# Editing a minibinder against a DUF1573 domain-containing protein

The starting design is a 76-residue minibinder that lays two helices against its target, a DUF1573 domain-containing protein.

Target sequence: MKRIFLLVGVALLAACNNNGTDAANKIKQSNLEAAEKLAEQATQFPQIKFEETTHDFGEIKQNVEVQTSFNFKNTGKVPLVITNATSSCGCTVPEYPKEAIAPGESGAIKVVYNGSGKDAISKTVTLTTNTEQGTELLTIKAFVKE

Starting design: SFEGVKGGPGDAMIYRILQRREDMYVRRIKDFKERLREAREAEDRDPAEIEYFRREIARNSARLLIAMEQKKELRQ

Modelled complex:
């Protein structure tokens, strides 16, 4: 019978602070145990499905703020996390849920455009996620009139 | 931030530890996704290397989710 000994190089917190150190040790152990159990099952990725990925505001007045929401659902079997959202310019501000989205649950990406462009505009928001694809693109369009 | 955390200074310390772990897991996920992209584009694709990077992304995603849930419990 072969025995495989796993050498675990874990830095133990040995501080004497009862409140912080004891709780940190419990969280550390709980996180590792639960994470390893999920990692043993981690052959699946979440999947994000948007109702639409392009929104056209039509004609808008210059320097008048407009906004929309891109609704989505986690159609996968594991929780979805959006880890970042960036836009092609500072004129466009994305807001996204910071909490994980459970399987089958929905969320929305709010996108605010400040109206600073001129004529036809097209702006892109890039989401970073824990899906296998890893990124999603959302587009807003408008025709900005004086 | 201390304002959204119930309990005393011990819970605030736990919150900071969890935040640092989340940041670490997010960085690992990003790094392994880049390695995965490179491995898929290589002329001599190695399926074992691709599967290793896929597994590491999934593992660190699981660790991130646990840290996020624990941090959420402290903010109530």
């Amino acid at each position: 019978m072969k025995r495989i000994f796993l050498l675990v190089g874990v830095a133990l917190l040995a501080a004497c602070n009862n409140n912080g150190t004891d709780a940190a040790n419990k969280i550390k152990q709980s996180n590792l145990e639960a994470a390893e159990k999920l990692a043993e099952q981690a052959t699946q990725f979440p999947q994000i499905k948007f109702e639409e990925t392009t929104h056209d505001f039509g004609e808008i007045k210059q320097n008048v703020e407009v906004q929309t929401s891109f609704n989505f659902k986690n159609t996968g079997k594991v929780p979805l996390v959006i880890t970042n959202a960036t836009s092609s310019c500072g004129c466009t501000v994305p807001e996204y849920p910071k909490e994980a989205i459970a399987p089958g649950e929905s969320g929305a990406i709010k996108v605010v455009y400040n109206g600073s462009g001129k004529d036809a505009i097209s702006k892109t928001v890039t989401l970073t996620t824990n899906t296998e694809q890893g990124t999603e693109l959302l587009t807003i369009k408008a025709f900005v009139k004086e | 931030s201390f304002e959204g955390v119930k309990g005393g200074p011990g819970d605030a310390m736990i919150y900071r530890i969890l935040q640092r772990r989340e940041d670490m897991y997010v960085r690992r996920i990003k790094d392994f996704k880049e390695r995965l992209r490179e491995a898929r584009e290589a002329e001599d694709r190695d399926p074992a290397e691709i599967e290793y990077f896929r597994r590491e992304i999934a593992r660190n995603s699981a660790r991130l989710l646990i840290a996020m849930e624990q941090k959420k419990e402290l903010r109530q």

On the binder's first helix, K33 hydrogen-bonds to the backbone of target T129, and R40 forms a salt bridge with target E132. On the second, R54 also pairs with target E132, I57 rests on target F45, and L64, L65 and M68 gather around target V81. Binder R59, R63 and I66 follow a target helix that includes A35, E36, L38 and A39.

All structures and binding effects described here come from computation, and none has been measured. Each candidate is made from the parent sequence, meaning the best design so far, and compared with it. Edits always refer to binder residues.

## 1. M68->W

Is the M68->W candidate a poorer binder than the parent sequence? Yes, it is predicted to be poorer, so M68 stays. This second-helix methionine lies against target V81, E99 and A100, whereas the tryptophan candidate has no reliable placement. A flexible chain may fit this loop surface more easily than a broad, rigid ring.

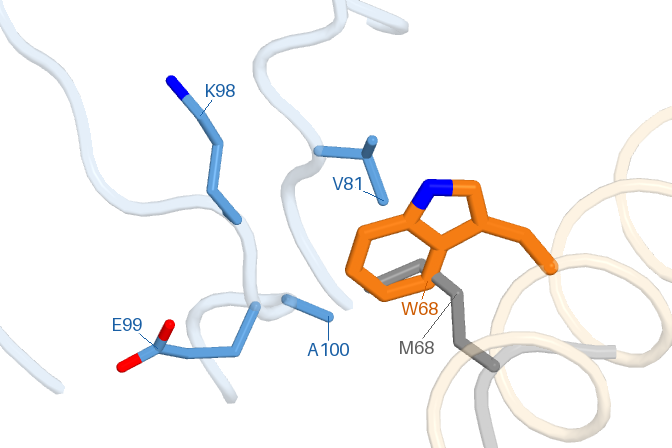
M68->W is shown with target V81, K98, E99 and A100, with the old side chain in gray, the new one in orange and target residues in blue. These views use one predicted model apiece and draw its polar contacts as dashes; a bond that most other predictions lack is treated as absent in the text.

## 2. L18->I and S61->V

Would L18->I with S61->V compromise the binder's hold? Yes, the predicted loss is large, and both edits are dropped. L18, on the first helix, has no lasting target contact, while S61, on the second, just grazes target N130. The edited binder cannot be placed with confidence. A branched valine might crowd target N130, but neither edit is tested alone.

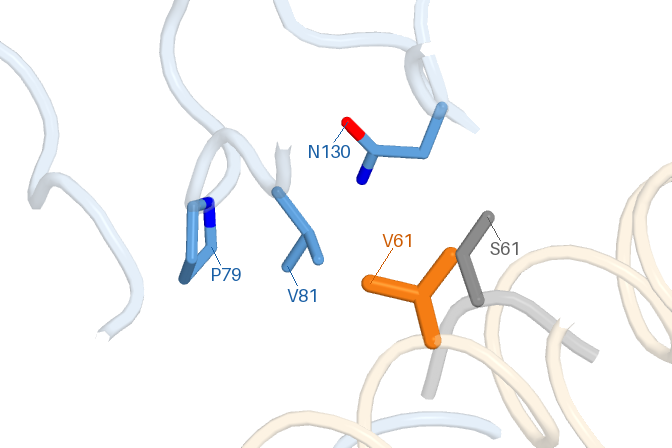
S61->V is shown with target P79, V81 and N130.

## 3. I29->M

Is I29->M likely to strengthen binding? Yes, the predicted gain is large, and this candidate becomes the parent sequence. I29, on the first helix, makes no consistent target contact, but methionine settles against target N130 as the binder shifts. Its longer, unbranched chain plausibly reaches a loop that isoleucine cannot.

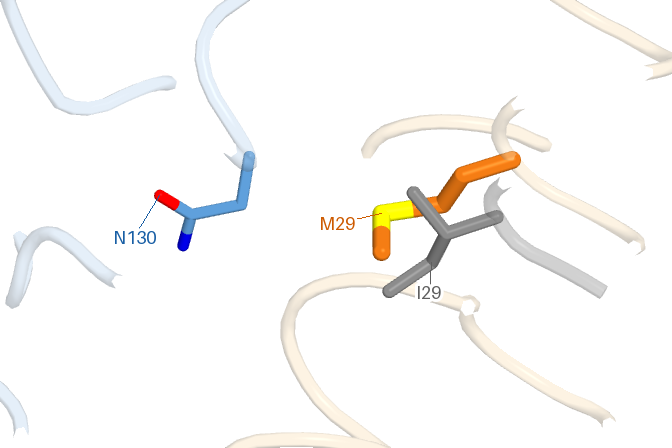
I29->M is shown with target N130.

## 4. Q70->L

Does Q70->L make a poorer binder than the new parent sequence? No, the two are predicted to be about equivalent, and Q70 stays. In this parent, the second-helix glutamine has no stable partner. Leucine meets target V8 and I27 in a shifted pose, yet this added nonpolar contact brings no clear benefit.

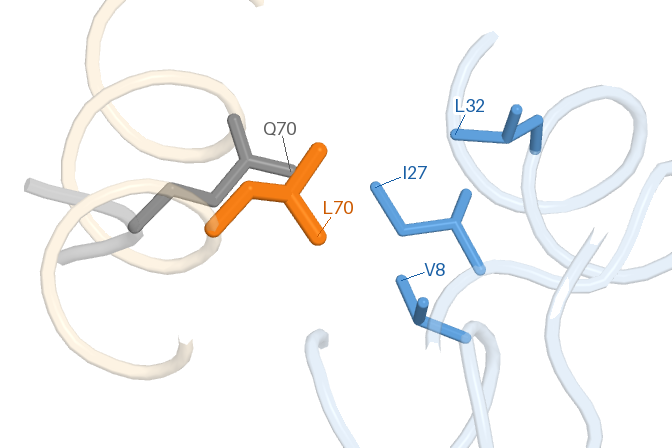
Q70->L is shown with target V8, I27 and L32.

## 5. A58->F

Would A58->F loosen the binder's grip? Yes, the modelled grip is far weaker, and the edit is discarded. A58, on the second helix, tucks against target A42 and F45. With phenylalanine there, no dependable pose emerges, which suggests that the space accepts a methyl group but not an aromatic ring.

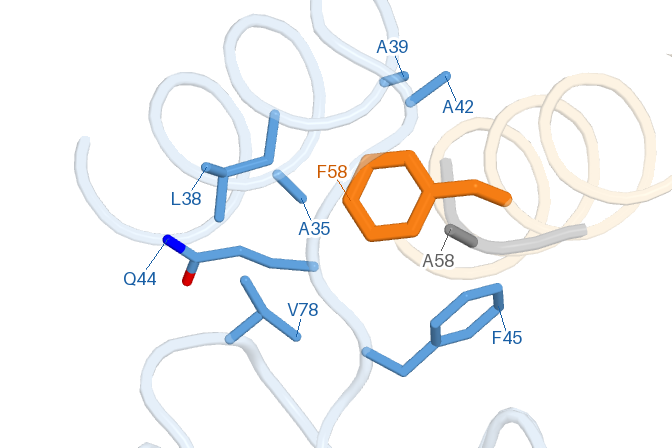
A58->F is shown with target A35, L38, A39, A42, Q44, F45 and V78.

## 6. L65->M

Is L65->M likely to improve binding? No, predicted binding falls sharply, so L65 stays. Both side chains reach from the second helix to target P79 and V81, but the binder moves and its M29 loses contact with target N130. Leucine's branched shape may seat the binder in a way that also keeps the first helix engaged.

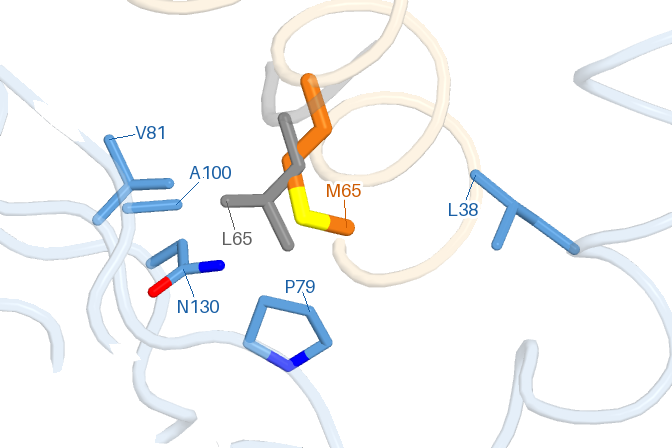
L65->M is shown with target L38, P79, V81, A100 and N130.

## 7. R21->W

Is the R21->W candidate a poorer binder than the parent sequence? No, it is computed to be roughly equivalent, and it is not kept. Neither residue holds a target contact from this first-helix position. The pose changes, costing binder R55 its hydrogen bond to the backbone of target E40 and binder R63 its salt bridge with target E36. Both links appear dispensable here.

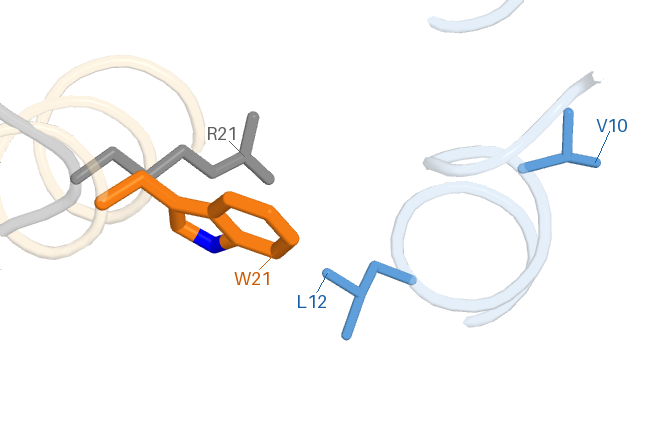
R21->W is shown with target V10 and L12.

## 8. R28->L and L64->F

Would R28->L with L64->F compromise the hold? Probably not: the predicted hold is about the same, and the parent sequence stands. Position 28, on the first helix, has no regular partner either way. On the second helix, F64 keeps leucine's contact with target V81 and adds target T83, while the binder shifts and its R63 parts from target E36. The ring seems to fit without offering an advantage in this pairing.

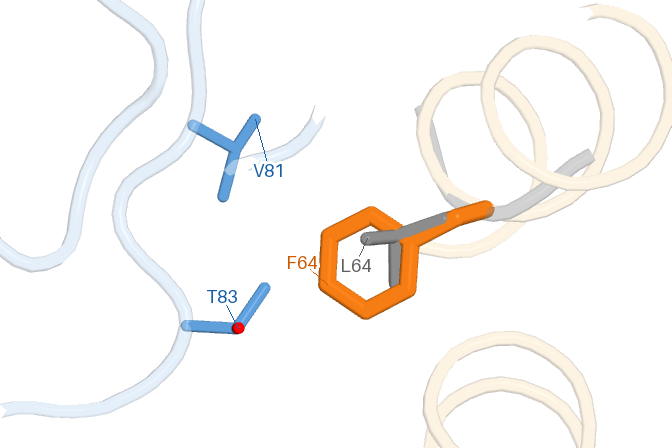
L64->F is shown with target V81 and T83, with the old binder laid onto the new pose.

## 9. R28->I and E49->D

Are R28->I and E49->D likely to strengthen binding? No, the pair is predicted to be neutral and is set aside. These positions, one on each helix, make no persistent target contact before or after. The binder shifts and its M29 leaves target N130 at no evident cost, so losing that contact cannot by itself explain the result of L65->M.

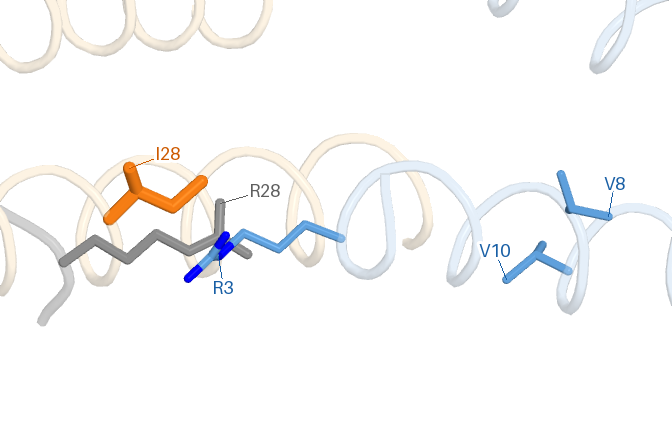
R28->I is shown with target R3, V8 and V10.

## 10. I57->L

Does I57->L give a poorer binder? No, predicted binding is about equal, and I57 stays. Either second-helix side chain rests on target F45, suggesting that this aromatic surface accepts both hydrophobic shapes. Elsewhere, binder Q70 gains contact with target N31, and binder R55 loses its bond to the backbone of target E40.

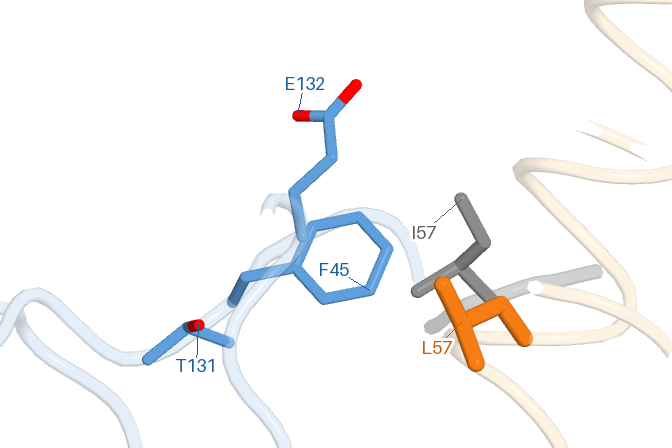
I57->L is shown with target F45, T131 and E132.

## 11. R59->E

Would R59->E weaken the hold on the target? Yes, the predicted hold is weaker, so R59 remains. This second-helix arginine forms a salt bridge with target E40, whereas glutamate only brushes target L38 and A42. In the altered pose, binder A62 meets target Q41, binder R63 trades its bridge with target E36 for contact with target L38, and binder R55 releases the backbone of target E40. A negative charge is probably unwelcome beside this acidic stretch.

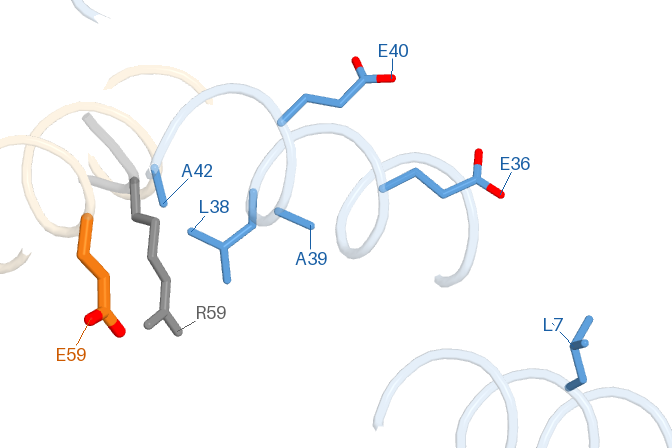
R59->E is shown with target L7, E36, L38, A39, E40 and A42.

## 12. Y25->W and S61->V

Is Y25->W with S61->V likely to tighten binding? No, binding is predicted to be far weaker, and neither edit is kept. Y25, on the first helix, has no lasting partner, but binder S61 hydrogen-bonds to target N130 in this parent. The candidate has no trustworthy pose. Valine cannot supply serine's hydroxyl and also appears in candidate 2, making it the likelier cause, though the tryptophan may contribute.

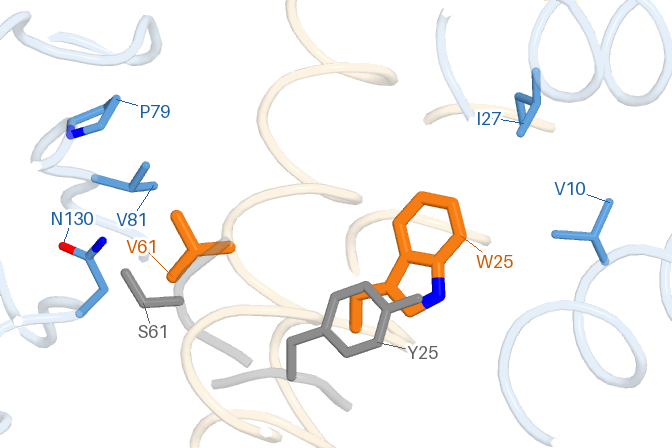
S61->V and Y25->W are shown with target V10, I27, P79, V81 and N130.

## 13. R63->L

Is the R63->L candidate a poorer binder than the parent sequence? No, it is modelled as about equivalent, and R63 stays. From the second helix, arginine pairs with target E36 and leans on target A39. Leucine only skims target A35 as the binder moves, again suggesting that this salt bridge adds little, perhaps because water competes for its charges.

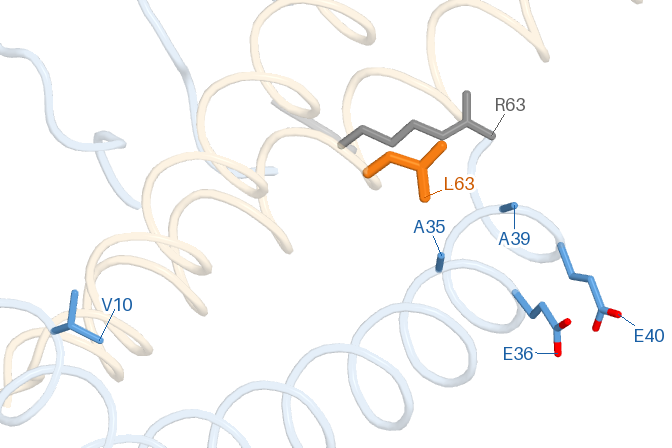
R63->L is shown with target V10, A35, E36, A39 and E40.

## 14. A58->F and R59->K

Would A58->F with R59->K compromise the hold? Yes, the predicted loss is severe, and both are discarded. In the parent sequence, A58 sits against target A42 and F45 while R59 pairs with target E40. The candidate cannot be positioned reliably. Lysine preserves the charge, and A58->F alone already causes a large predicted loss, so the ring is probably explanation enough.

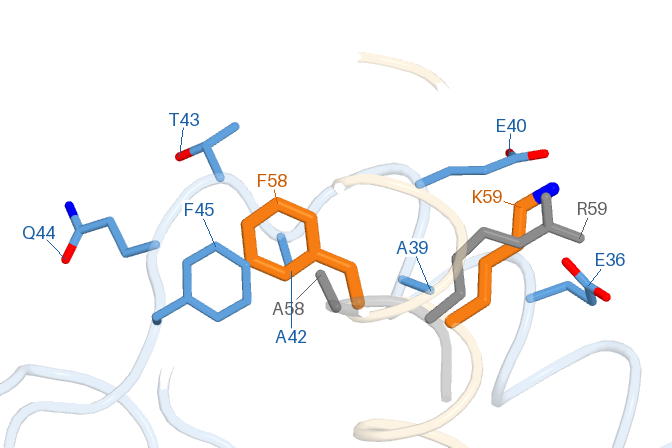
A58->F and R59->K are shown with target E36, A39, E40, A42, T43, Q44 and F45.

## 15. R54->Y

Is R54->Y likely to strengthen binding? No, computed binding is much weaker, so R54 stays. This second-helix arginine lies along target E132 and forms a salt bridge with it. Tyrosine leaves the binder's placement uncertain. A neutral ring cannot reproduce the charge pairing, which may matter more at this loop than at target E36.

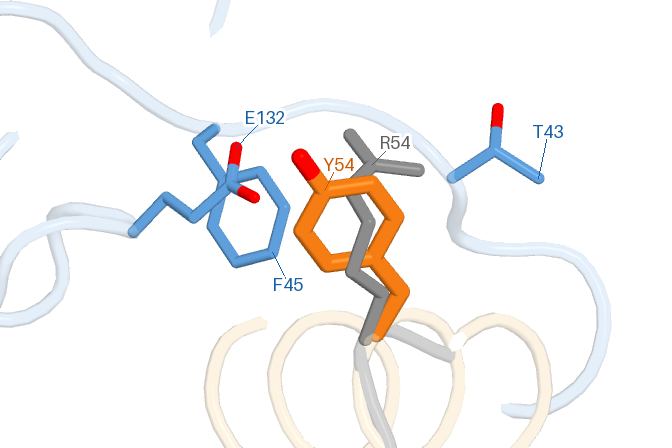
R54->Y is shown with target T43, F45 and E132, with the variant laid onto the earlier design's pose.

## 16. F53->L and S61->T

Do F53->L and S61->T make a poorer binder? Yes, a far poorer one is predicted, and the parent sequence stands. Both sit on the second helix, where F53 has no consistent target contact and S61 bonds to target N130. No convincing pose is found after editing. Threonine keeps a hydroxyl but branches like valine, so crowding could explain all the losses involving position 61, although it is never edited alone.

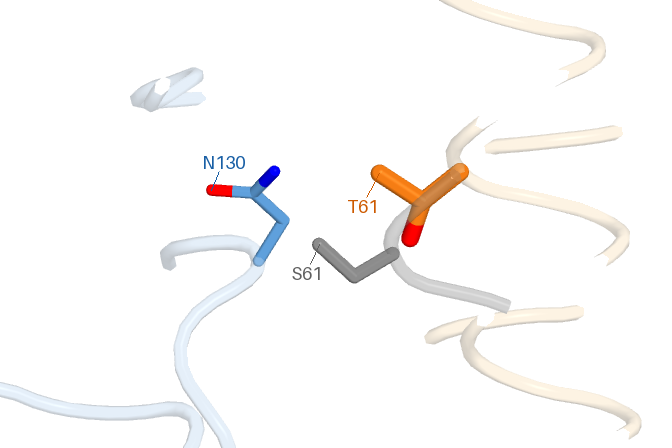
S61->T is shown with target N130.

## 17. R21->Y

Would R21->Y loosen the hold? That is unlikely, as the predicted hold is about unchanged, and R21 is retained. The binder shifts, but neither arginine nor tyrosine engages the target steadily from this first-helix site. As with tryptophan, an aromatic ring without a partner seems to add nothing.

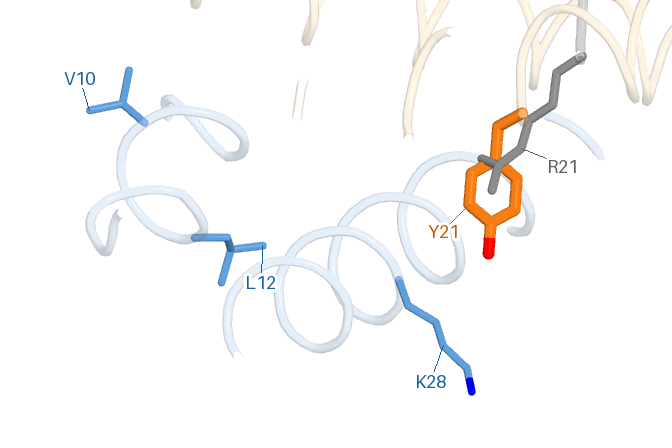
R21->Y is shown with target V10, L12 and K28.

## 18. K33->Q and I66->F

Are K33->Q and I66->F likely to strengthen binding? Yes, the predicted gain is large, and both are carried forward. On the first helix, Q33 preserves lysine's contact with target G134 and its hydrogen bond to the backbone of target T129, then adds another to that of target T131. An amide can both donate and accept hydrogen bonds, which may suit this loop. On the second helix, I66 touches only target A35, while the broader F66 covers target A34, A35 and L38.

As the pose adjusts, binder L36, R54 and R63 gain contacts with target E132, T43 and L32, respectively. Binder R55, A58 and M68 lose theirs with target E40, A42 and A100. Either edit, or both, could account for the gain.

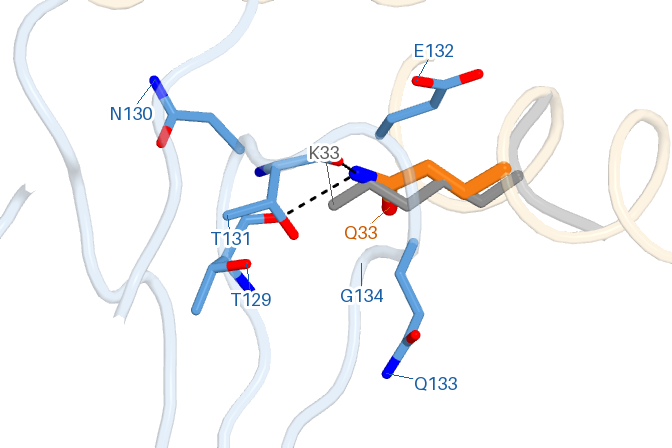
K33->Q is shown with target T129, N130, T131, E132, Q133 and G134, with the old binder laid onto the new pose.

## The resulting design

Candidate 18 is the best overall, carrying I29->M, K33->Q and I66->F. It is predicted to bind far better than the starting design, and its interface is modelled with confidence.

Final sequence: SFEGVKGGPGDAMIYRILQRREDMYVRRMKDFQERLREAREAEDRDPAEIEYFRREIARNSARLLFAMEQKKELRQ

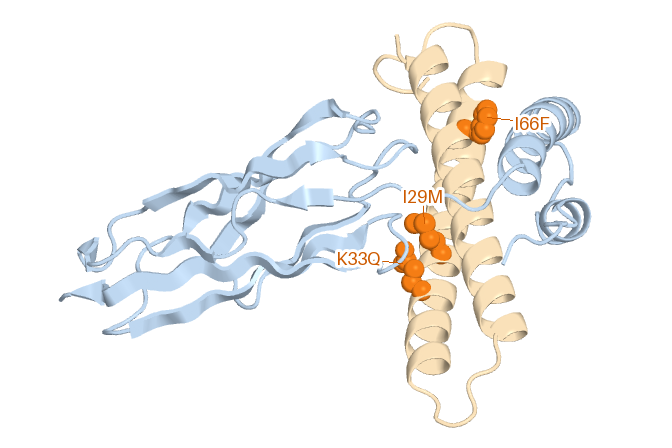
The whole final complex is shown with the target in pale blue, the binder in pale orange and the side chains that differ from the start as orange spheres.

## What this target wants from a binder

Along the target loop from T129 to G134, the predictions favor a long, flexible methionine at binder position 29 and a small serine at 61, both meeting target N130. Binder R54 supplies a positive charge for target E132, joined by binder R40, which is never edited. A backbone-bonding glutamine at binder position 33 is favored together with a phenylalanine at 66, which covers the nonpolar face of the target helix.

Around target F45, the predictions favor a small alanine at binder position 58 and either isoleucine or leucine at 57. Near target P79 and V81, they prefer leucine over methionine at binder position 65, and methionine over tryptophan at 68. Arginine suits binder position 59 better than glutamate does.

The binder changes to avoid are therefore bulky rings at 58 or 68, tyrosine at 54, methionine at 65, a negative charge at 59 and, less certainly, branched residues at 61. The edits tried at 21, 28, 49, 63, 64 and 70 leave predicted binding about the same, even when they add contacts.